Designing a nanobody against a Sphingomonas EthD family reductase

The target, an EthD family reductase from Sphingomonas, has this sequence: MITVTITYPNVEGATFDWGYYQRVHLPMVGQKLSPFGLTMASVFRGVDTAGGGKPQFIAMCLLTFADEQSGRNAMESEGAGELGKDVAKFTNIQPVVQFNKPID

The binder, a nanobody of 117 residues, starts as: DVQLVESGGGVVQPGGSLRLSCVASGYSVSYFIMGWYRQAPGKEREKVAHIGLSGSTYYADSAKGRFTISRDESKNTVYLQMNSLRPEDTAAYYCRARRLFSGTEYWGQGTLVTVSS

Structure prediction before any mutation:
């Protein structure tokens, strides 16, 4: 099992079109990545920090795949490349992509 | 940004071998998904192989078992070893560098491979 985190840091001047993200981008994520064994997708809107300050991340997307190779194949696919091109349609934030394993 | 220069193309008989090189400058090849594509006269450009950030490889069906993509970070170079070449492998071969989950991509100018019967 591997979880890919795609995070959108709340940098100065950040913009984020939630309507497009939810109606267009997220369905496309499912379409492009499900062939690679996507087992779970969780998406979060940043609210604030524990101290009441601005969130560090505008949005966080967690994508879980059955195994490490499946997750890497998915993210390196031409479909993921198309998803990467689509990011400019809803945000000026450069997403941070990280591969994560469960603690064992 | 990134400049890519291909070399190693040439004329070879069917069944022969060639090794293509793609030298990158500006950024490390390990920072990109590095790939080889080819375009025969009158045809669309098609993917041949890629090597991912972790070193994982992908091959198109036409290349499996005959071609090997590899990466040498110390020389900032990606290779395509082509064995058992056939006339249908005749094409211009292009190197591509692509960032993970991004629209940013870079292409080389190409190197010509001719497999003459």
């Amino acid at each position: 099992m591997i979880t890919v985190t795609i995070t959108y840091p709340n940098v100065e001047g950040a913009t984020f079109d939630w309507g497009y993200y939810q109606r267009v981008h997220l369905p496309m994520v499912g379409q492009k990545l499900s062939p690679f064994g996507l087992t779970m997708a969780s998406v979060f809107r940043g609210v604030d920090t524990a101290g009441g300050g601005k969130p560090q991340f505008i949005a966080m997307c967690l994508l879980t795949f059955a195994d490490e190779q499946s997750g890497r194949n998915a993210m390196e696919s031409e479909g993921a490349g198309e998803l990467g091109k689509d990011v400019a349609k809803f945000t000026n934030i450069q997403p941070v992509v990280q591969f994560n394993k469960p603690i064992d | 940004d990134v400049q890519l220069v291909e070399s190693g193309g040439g004329v070879v008989q069917p069944g022969g071998s060639l090794r293509l090189s793609c030298v990158a400058s500006g950024y490390s090849v390990s920072y990109f998904i590095m790939g080889w594509y080819r375009q025969a006269p009158g045809k669309e450009r098609e993917k041949v192989a890629h090597i991912g950030l972790s070193g994982s490889t992908y091959y198109a069906d036409s290349a499996k078992g005959r071609f090997t993509i590899s990466r040498d970070e110390s020389k900032n170079t990606v290779y395509l070893q082509m064995n058992s070449l056939r006339p249908e492998d005749t094409a211009a071969y292009y190197c591509r560098a692509r960032r993970l989950f991004s629209g940013t991509e870079y292409w080389g100018q190409g190197t010509l491979v001719t497999v003459s019967s």

The site is mostly helical. The binder's CDR3 loop reaches a hydrophobic pocket lined by target Ile6, Met75, Leu83, Val87 and Val97, while target Glu76 and Glu78 offer an acidic patch nearby. Numbering is sequential along each chain, with no antibody scheme.

All structures and outcomes here come from computation, not experiment. Each mutant is built on, and compared with, the best design so far, called the template. Replacements are always in the binder.

Q: Arg99 in CDR3 has no lasting contact with the target. Does Arg99Pro compromise predicted binding?

A: Yes, it is compromised, and the mutant cannot be placed reliably. Proline restricts the backbone and may distort the loop.

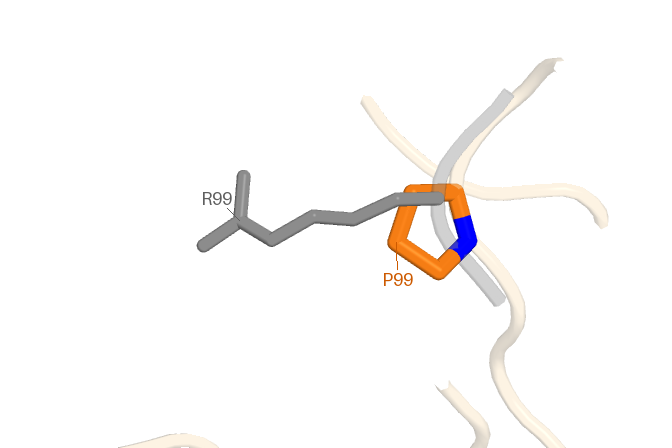
Arg99Pro, with no target residue near enough to draw; close-ups show old side chains in gray, new ones in orange and target residues in blue. The close-ups each come from a single predicted structure, whose polar contacts are dashed; a bond that most other predictions lack is treated as absent in the text.

Q: Ser54 in CDR2 grazes target Arg72 and Glu76, and Leu100 in CDR3 rests on target Met75, Glu76 and Val97. Does Ser54Arg + Leu100Thr sacrifice predicted binding strength?

A: No, it improves, and this becomes the template. Arg54 forms a salt bridge with target Glu68 and lies against Arg72 despite their like charges. Thr100 touches target Met75 and hydrogen-bonds to its backbone. Either new polar contact could explain the gain.

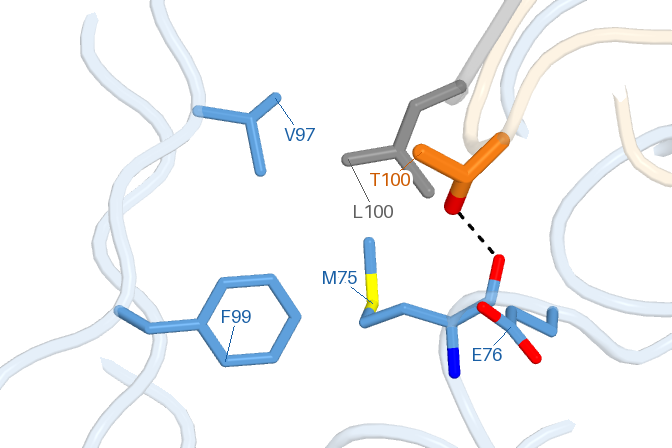
Leu100Thr, with target Met75, Glu76, Val97 and Phe99.

Q: Ile33 in CDR1 leans on target Glu76, and Phe101 in CDR3 fills the hydrophobic pocket. How is Ile33His + Phe101Leu predicted to fare against the template?

A: Far worse, with no dependable pose. Leucine may underfill the pocket, or histidine may fit poorly at 33; the pair cannot tell us which.

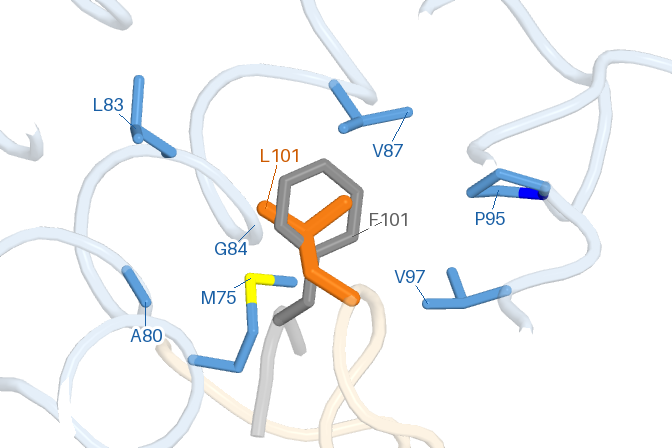
Phe101Leu, with target Met75, Leu83, Val87 and Val97.

Q: Phe101 contacts target Ile6, Met75, Leu83, Gly84, Val87, Pro95 and Val97. Tell me plainly, does Phe101Tyr help or harm modelled binding?

A: It helps, and joins the template. The ring keeps most of its hydrophobic neighbours, and the added hydroxyl hydrogen-bonds to target His25. That partner probably offsets the cost of burying a polar group.

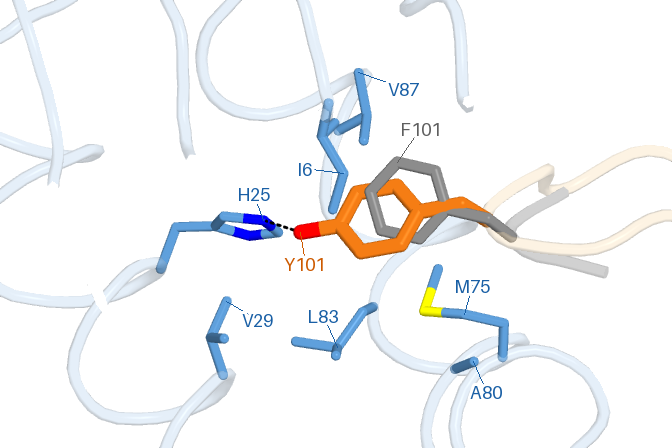
Phe101Tyr, with target Ile6, His25, Met75 and Leu83.

Q: Ile33 sits against target Glu76. Is Ile33Arg a predicted upgrade?

A: No, it is a large downgrade, with no trustworthy pose. A positive charge looks attractive near glutamates, but this spot may need a compact, nonpolar side chain.

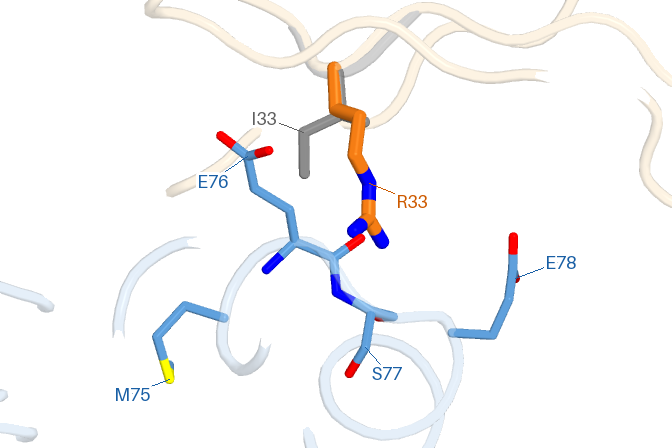
Ile33Arg laid onto the earlier design's pose, with target Met75, Glu76, Ser77 and Glu78.

Q: Ser102 in CDR3 only brushes target Gly81, Gly84 and Lys85. Tell me if Ser102Thr compromises computed binding.

A: Yes, it does. Threonine brushes the same residues, so the contacts do not explain the loss.

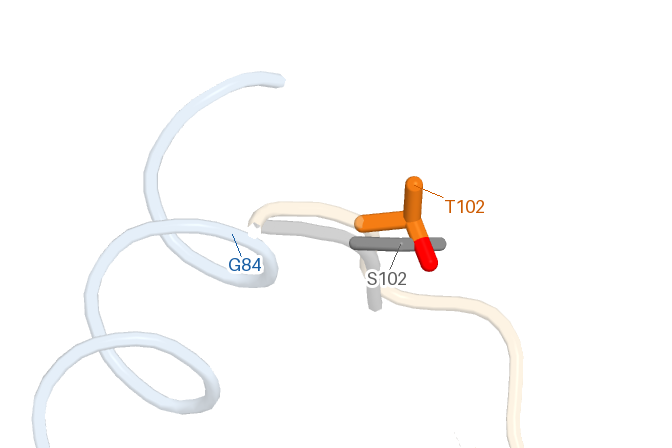
Ser102Thr, with target Gly84.

Q: Arg54 pairs with target Glu68 and lies along Arg72. Does Arg54Trp sacrifice predicted strength?

A: Yes, a great deal, and no convincing pose remains. Tryptophan cannot form the salt bridge, and its rigid bulk may suit this charged surface poorly.

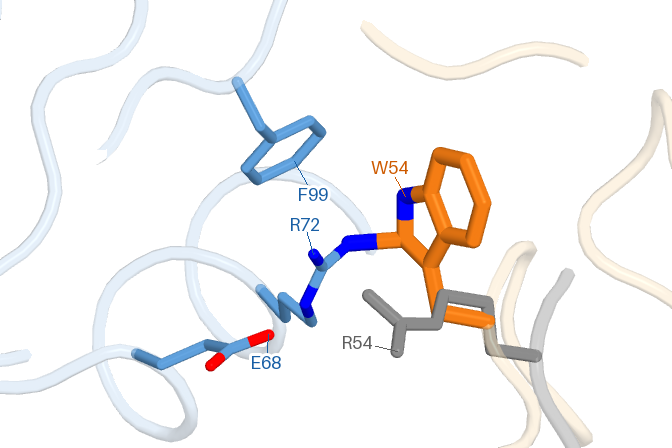
Arg54Trp, with target Glu68, Arg72 and Phe99.

Q: Tyr101 occupies the pocket and bonds to target His25, while Gly103 in CDR3 skims target Gly84 and Lys85. How does Tyr101Ser + Gly103Ala compare with the template in the model?

A: It fares far worse and has no reliable placement. Serine would leave the pocket largely empty, a likely cause, although this mutant alone cannot separate the replacements.

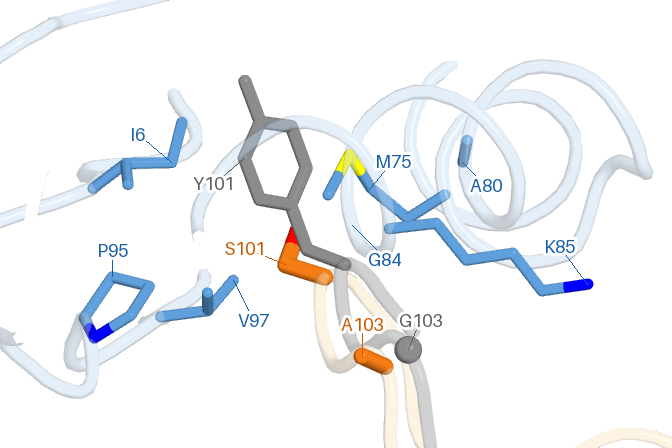
Tyr101Ser + Gly103Ala, with target Ile6, Met75, Gly84 and Lys85.

Q: Tyr101 sits in the pocket, and neighbouring Ser102 lightly touches target Gly81, Gly84 and Lys85. Is Tyr101Leu + Ser102Met expected to help or harm binding?

A: It harms it greatly. Leu101 still touches target Ile6, Met75, Leu83 and Val97 and adds Ala80, but loses His25 and Val87. Met102 makes only glancing contacts. Hydrophobicity alone seems insufficient at 101, though methionine may share the blame.

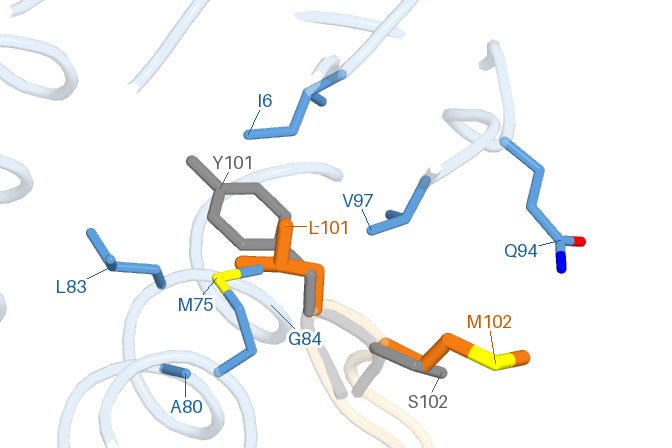
Tyr101Leu + Ser102Met, with target Ile6, Met75, Leu83 and Gln94.

Q: Arg96 in CDR3 forms a salt bridge with target Glu78, close to the like charge of Lys85. Is Arg96His an upgrade for predicted binding?

A: No, it is a steep downgrade. His96 holds no steady contact, and binder Arg98 also loses its bridge to Glu78. A new backbone hydrogen bond between binder Gly103 and target Gly84 does not compensate. Histidine is probably too short and too weakly charged.

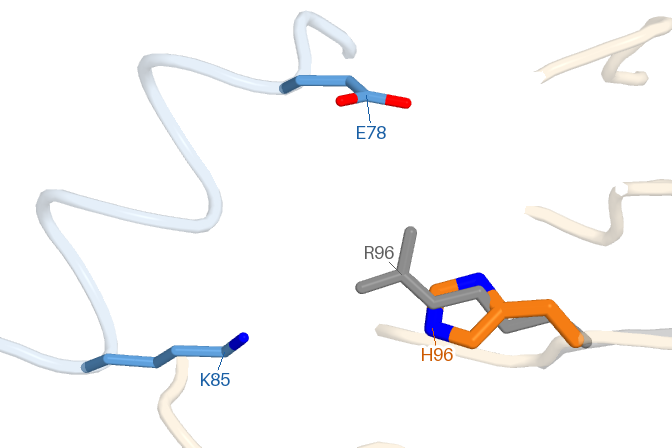
Arg96His, with target Glu78 and Lys85.

Q: Gly103 hardly meets target Gly84 and Lys85. Does Gly103Ala compromise modelled binding?

A: It doesn't; it strengthens it, and is carried forward. The new methyl rests on target Lys85 and may also steady the loop, apparently outweighing a lost backbone hydrogen bond from binder Leu53 to target Glu76. This points to serine as the problem in Tyr101Ser + Gly103Ala.

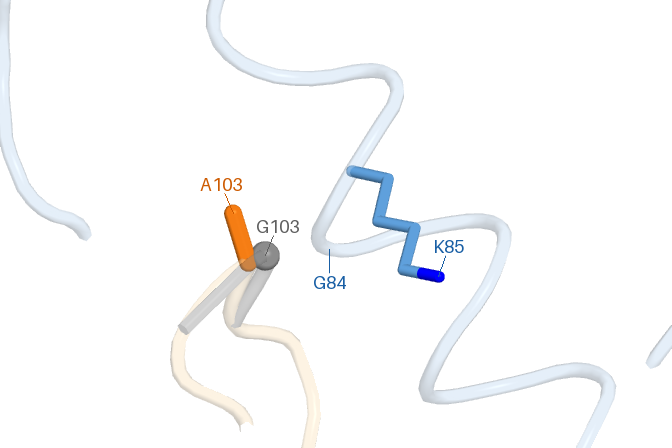
Gly103Ala, with target Gly84 and Lys85.

Q: In CDR3, Arg98 bonds to the backbone of target Glu76 and Ser77 and pairs with Glu78, while Glu105 pairs with target Lys85. Does Arg98Thr + Glu105Asp sacrifice computed strength?

A: Yes, severely. Thr98 loses steady contact, Asp105 scarcely reaches Lys85, and binder Ala103 no longer rests on that lysine. Both side chains are shortened, so lost reach at either could be responsible.

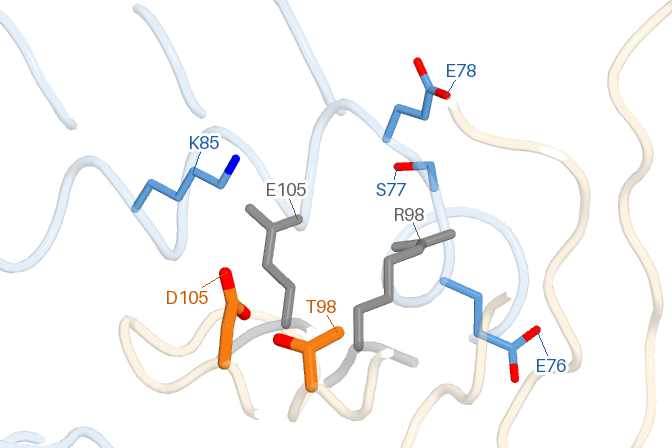
Arg98Thr + Glu105Asp, with target Glu76, Ser77, Glu78 and Lys85.

Q: Ile33 contacts target Glu76, and Tyr101 spans the pocket to target His25. How is Ile33Trp + Tyr101Gln predicted to fare?

A: Far worse, without a credible pose. Tryptophan may crowd position 33, and glutamine offers hydrogen bonding without a ring to fill the pocket. Either could be enough.

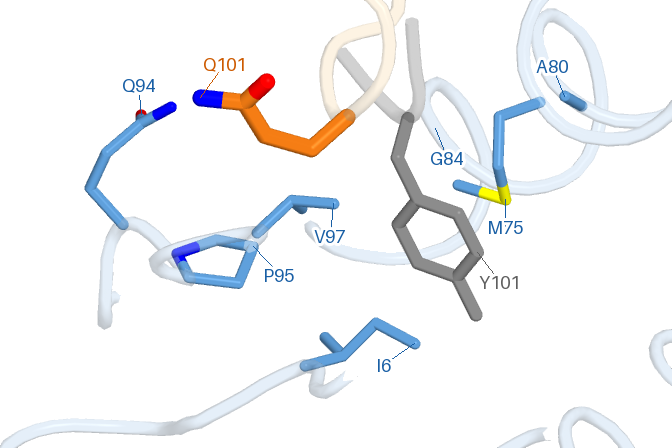
Tyr101Gln, with target Ile6, Met75, Pro95 and Val97.

Q: Gly52 in CDR2 just grazes target Glu76. Does Gly52Glu help or harm predicted binding?

A: It does great harm. Glu52 presses against Glu76, acid against acid. Binder His50 loses its packing on that residue, and framework Tyr37 and Lys47 lose theirs on target Glu78. Repulsion and added bulk probably unsettle the whole patch.

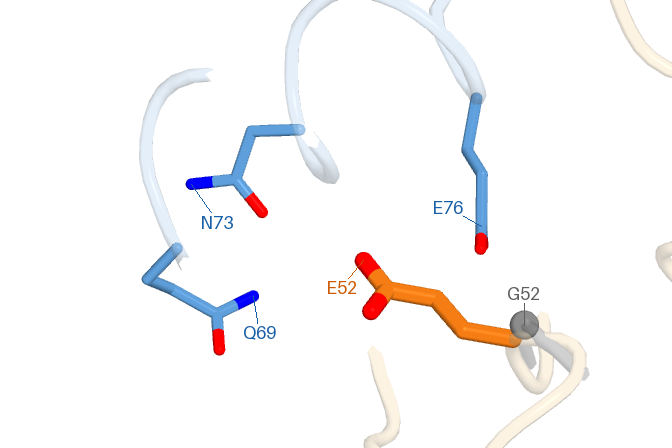
Gly52Glu, with target Gln69, Asn73 and Glu76.

Q: His50 in CDR2 lies against target Glu76. Does the model make His50Tyr an upgrade?

A: No, it is a downgrade. Tyr50 still touches Glu76, and binder Leu53 regains its backbone bond. However, binder Lys47 and Arg98 lose their bridges to target Glu78, and Ser56 loses a hydrogen bond to Glu76. The larger ring may nudge these partners apart.

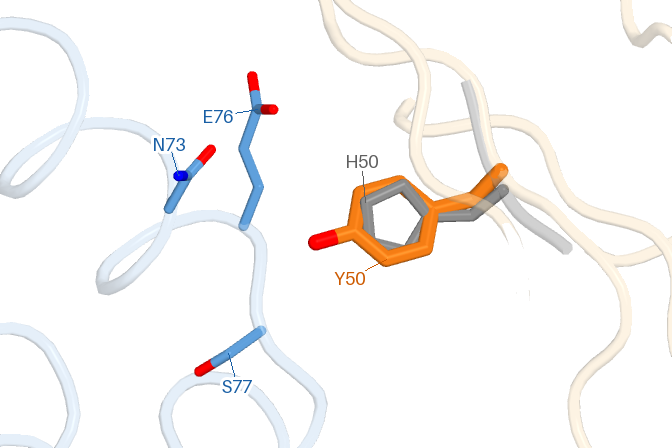
His50Tyr, with target Asn73, Glu76 and Ser77.

Q: Ser56 in CDR2 hydrogen-bonds to target Glu76, and Arg96 pairs with target Glu78. Tell me if Ser56Lys + Arg96Lys compromises expected binding.

A: Yes, badly. Lys56 trades the hydrogen bond for contact with target Gln69, while Lys96 keeps the salt bridge and binder Leu53 regains its backbone bond. These modest shifts do not account for so large a loss, and neither replacement is isolated.

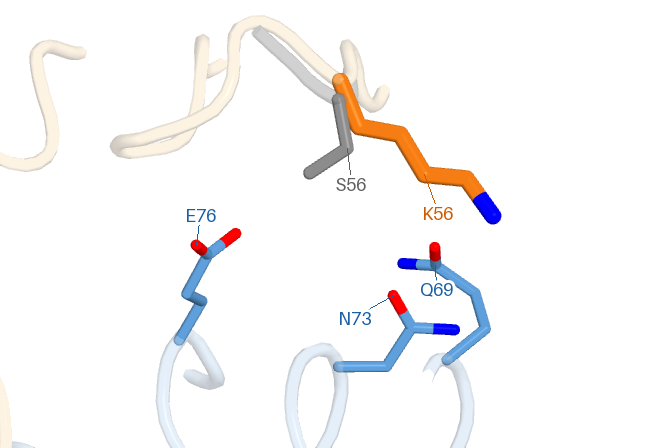
Ser56Lys, with target Gln69, Asn73 and Glu76.

Q: Ser56 has its hydrogen bond to target Glu76. Does Ser56Tyr sacrifice predicted strength?

A: No, strength is roughly preserved, and the template keeps serine. Tyr56 rests on target Gln69 and Arg72, which may make up for the missing bond. Losing that bond is therefore unlikely to be the whole explanation for the previous mutant.

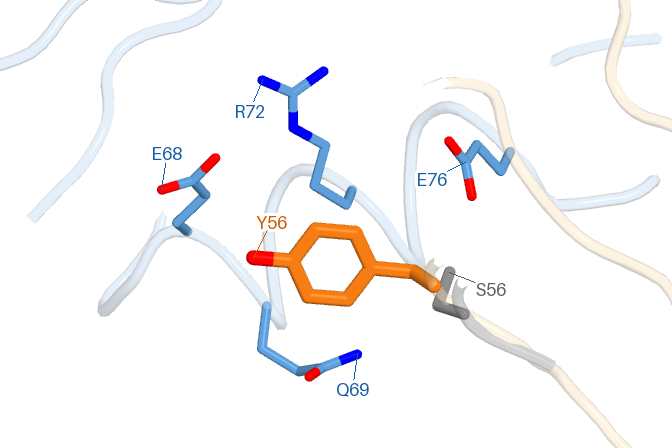
Ser56Tyr, with target Glu68, Gln69, Arg72 and Glu76.

Q: Arg96 bridges to target Glu78, and Ala103 rests on target Lys85. How does Arg96Leu + Ala103Glu fare in the prediction?

A: Far worse than the template. Leu96 makes no lasting contact. Glu103 touches Lys85 without forming a salt bridge, and binder Glu105 gains packing there. Given the histidine result, losing Arg96 is a likely cause, though Glu103 is untested alone.

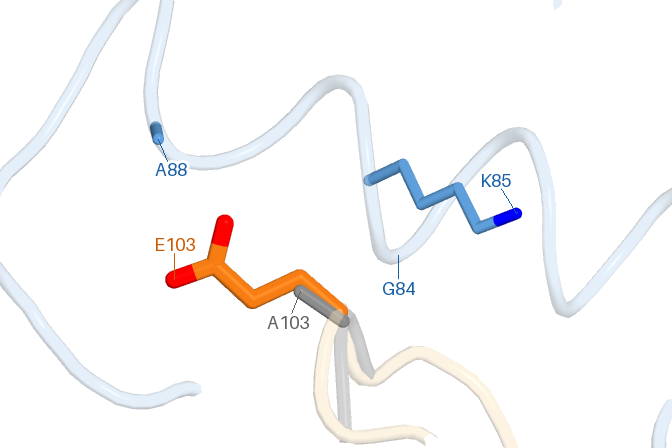
Ala103Glu, with target Gly84, Lys85 and Ala88.

Q: Tyr101 lies among the pocket's hydrophobic residues and bonds to target His25. Plainly, does Tyr101Glu help or harm computed binding?

A: It harms it greatly, leaving no reliable pose. Removing the ring and putting a charge into a mostly nonpolar pocket are both likely to be costly.

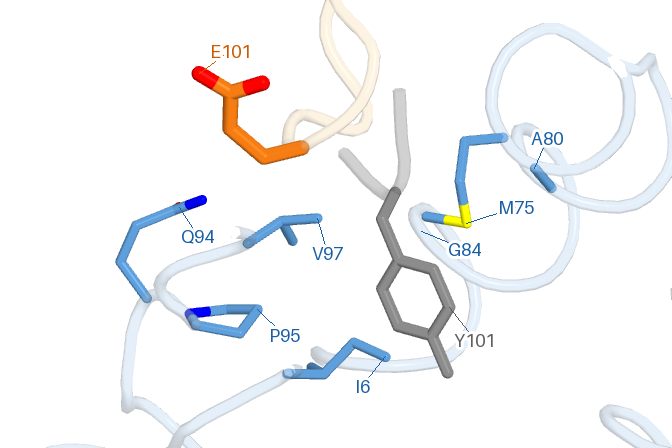
Tyr101Glu, with target Ile6, Met75, Pro95 and Val97.

The best design overall carries Ser54Arg + Leu100Thr + Phe101Tyr + Gly103Ala. It is predicted to bind far better than the starting nanobody, and its interface is modelled with confidence.

Its sequence is: DVQLVESGGGVVQPGGSLRLSCVASGYSVSYFIMGWYRQAPGKEREKVAHIGLRGSTYYADSAKGRFTISRDESKNTVYLQMNSLRPEDTAAYYCRARRTYSATEYWGQGTLVTVSS

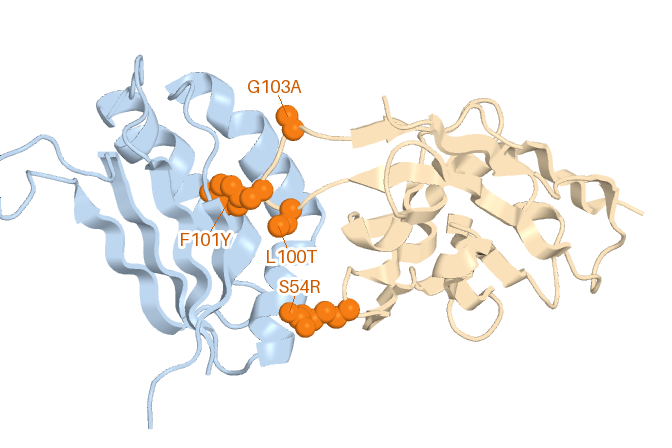
The final complex, with the target in pale blue, the binder in pale orange and the side chains that differ from the start as orange spheres.

So what does this target want? The predictions favor an aromatic ring at binder position 101, preferably tyrosine, which fills the hydrophobic pocket and reaches target His25. Around target Glu78 they favor long positive side chains, binder Arg96, Arg98 and Lys47, with Tyr37 adding a hydrogen bond. Beside target Glu76 they favor keeping binder Ile33, His50 and Gly52, while position 56 accepts serine or tyrosine. At target Lys85, the favored design offers a small methyl from Ala103 and a salt bridge from Glu105.

Binder Arg54 and Thr100 are favored as a pair. In the final model Thr100 keeps its bond to the backbone of target Met75, while Arg54 lies along target Arg72 and no longer shows the bridge to Glu68.

The predictions argue against small or charged side chains at binder position 101, an acid at 52, arginine at 33, tryptophan at 54 and shortening the residues that form salt bridges. They also favor leaving Arg99 and Ser102 alone, since even positions with little or no target contact can cost modelled binding.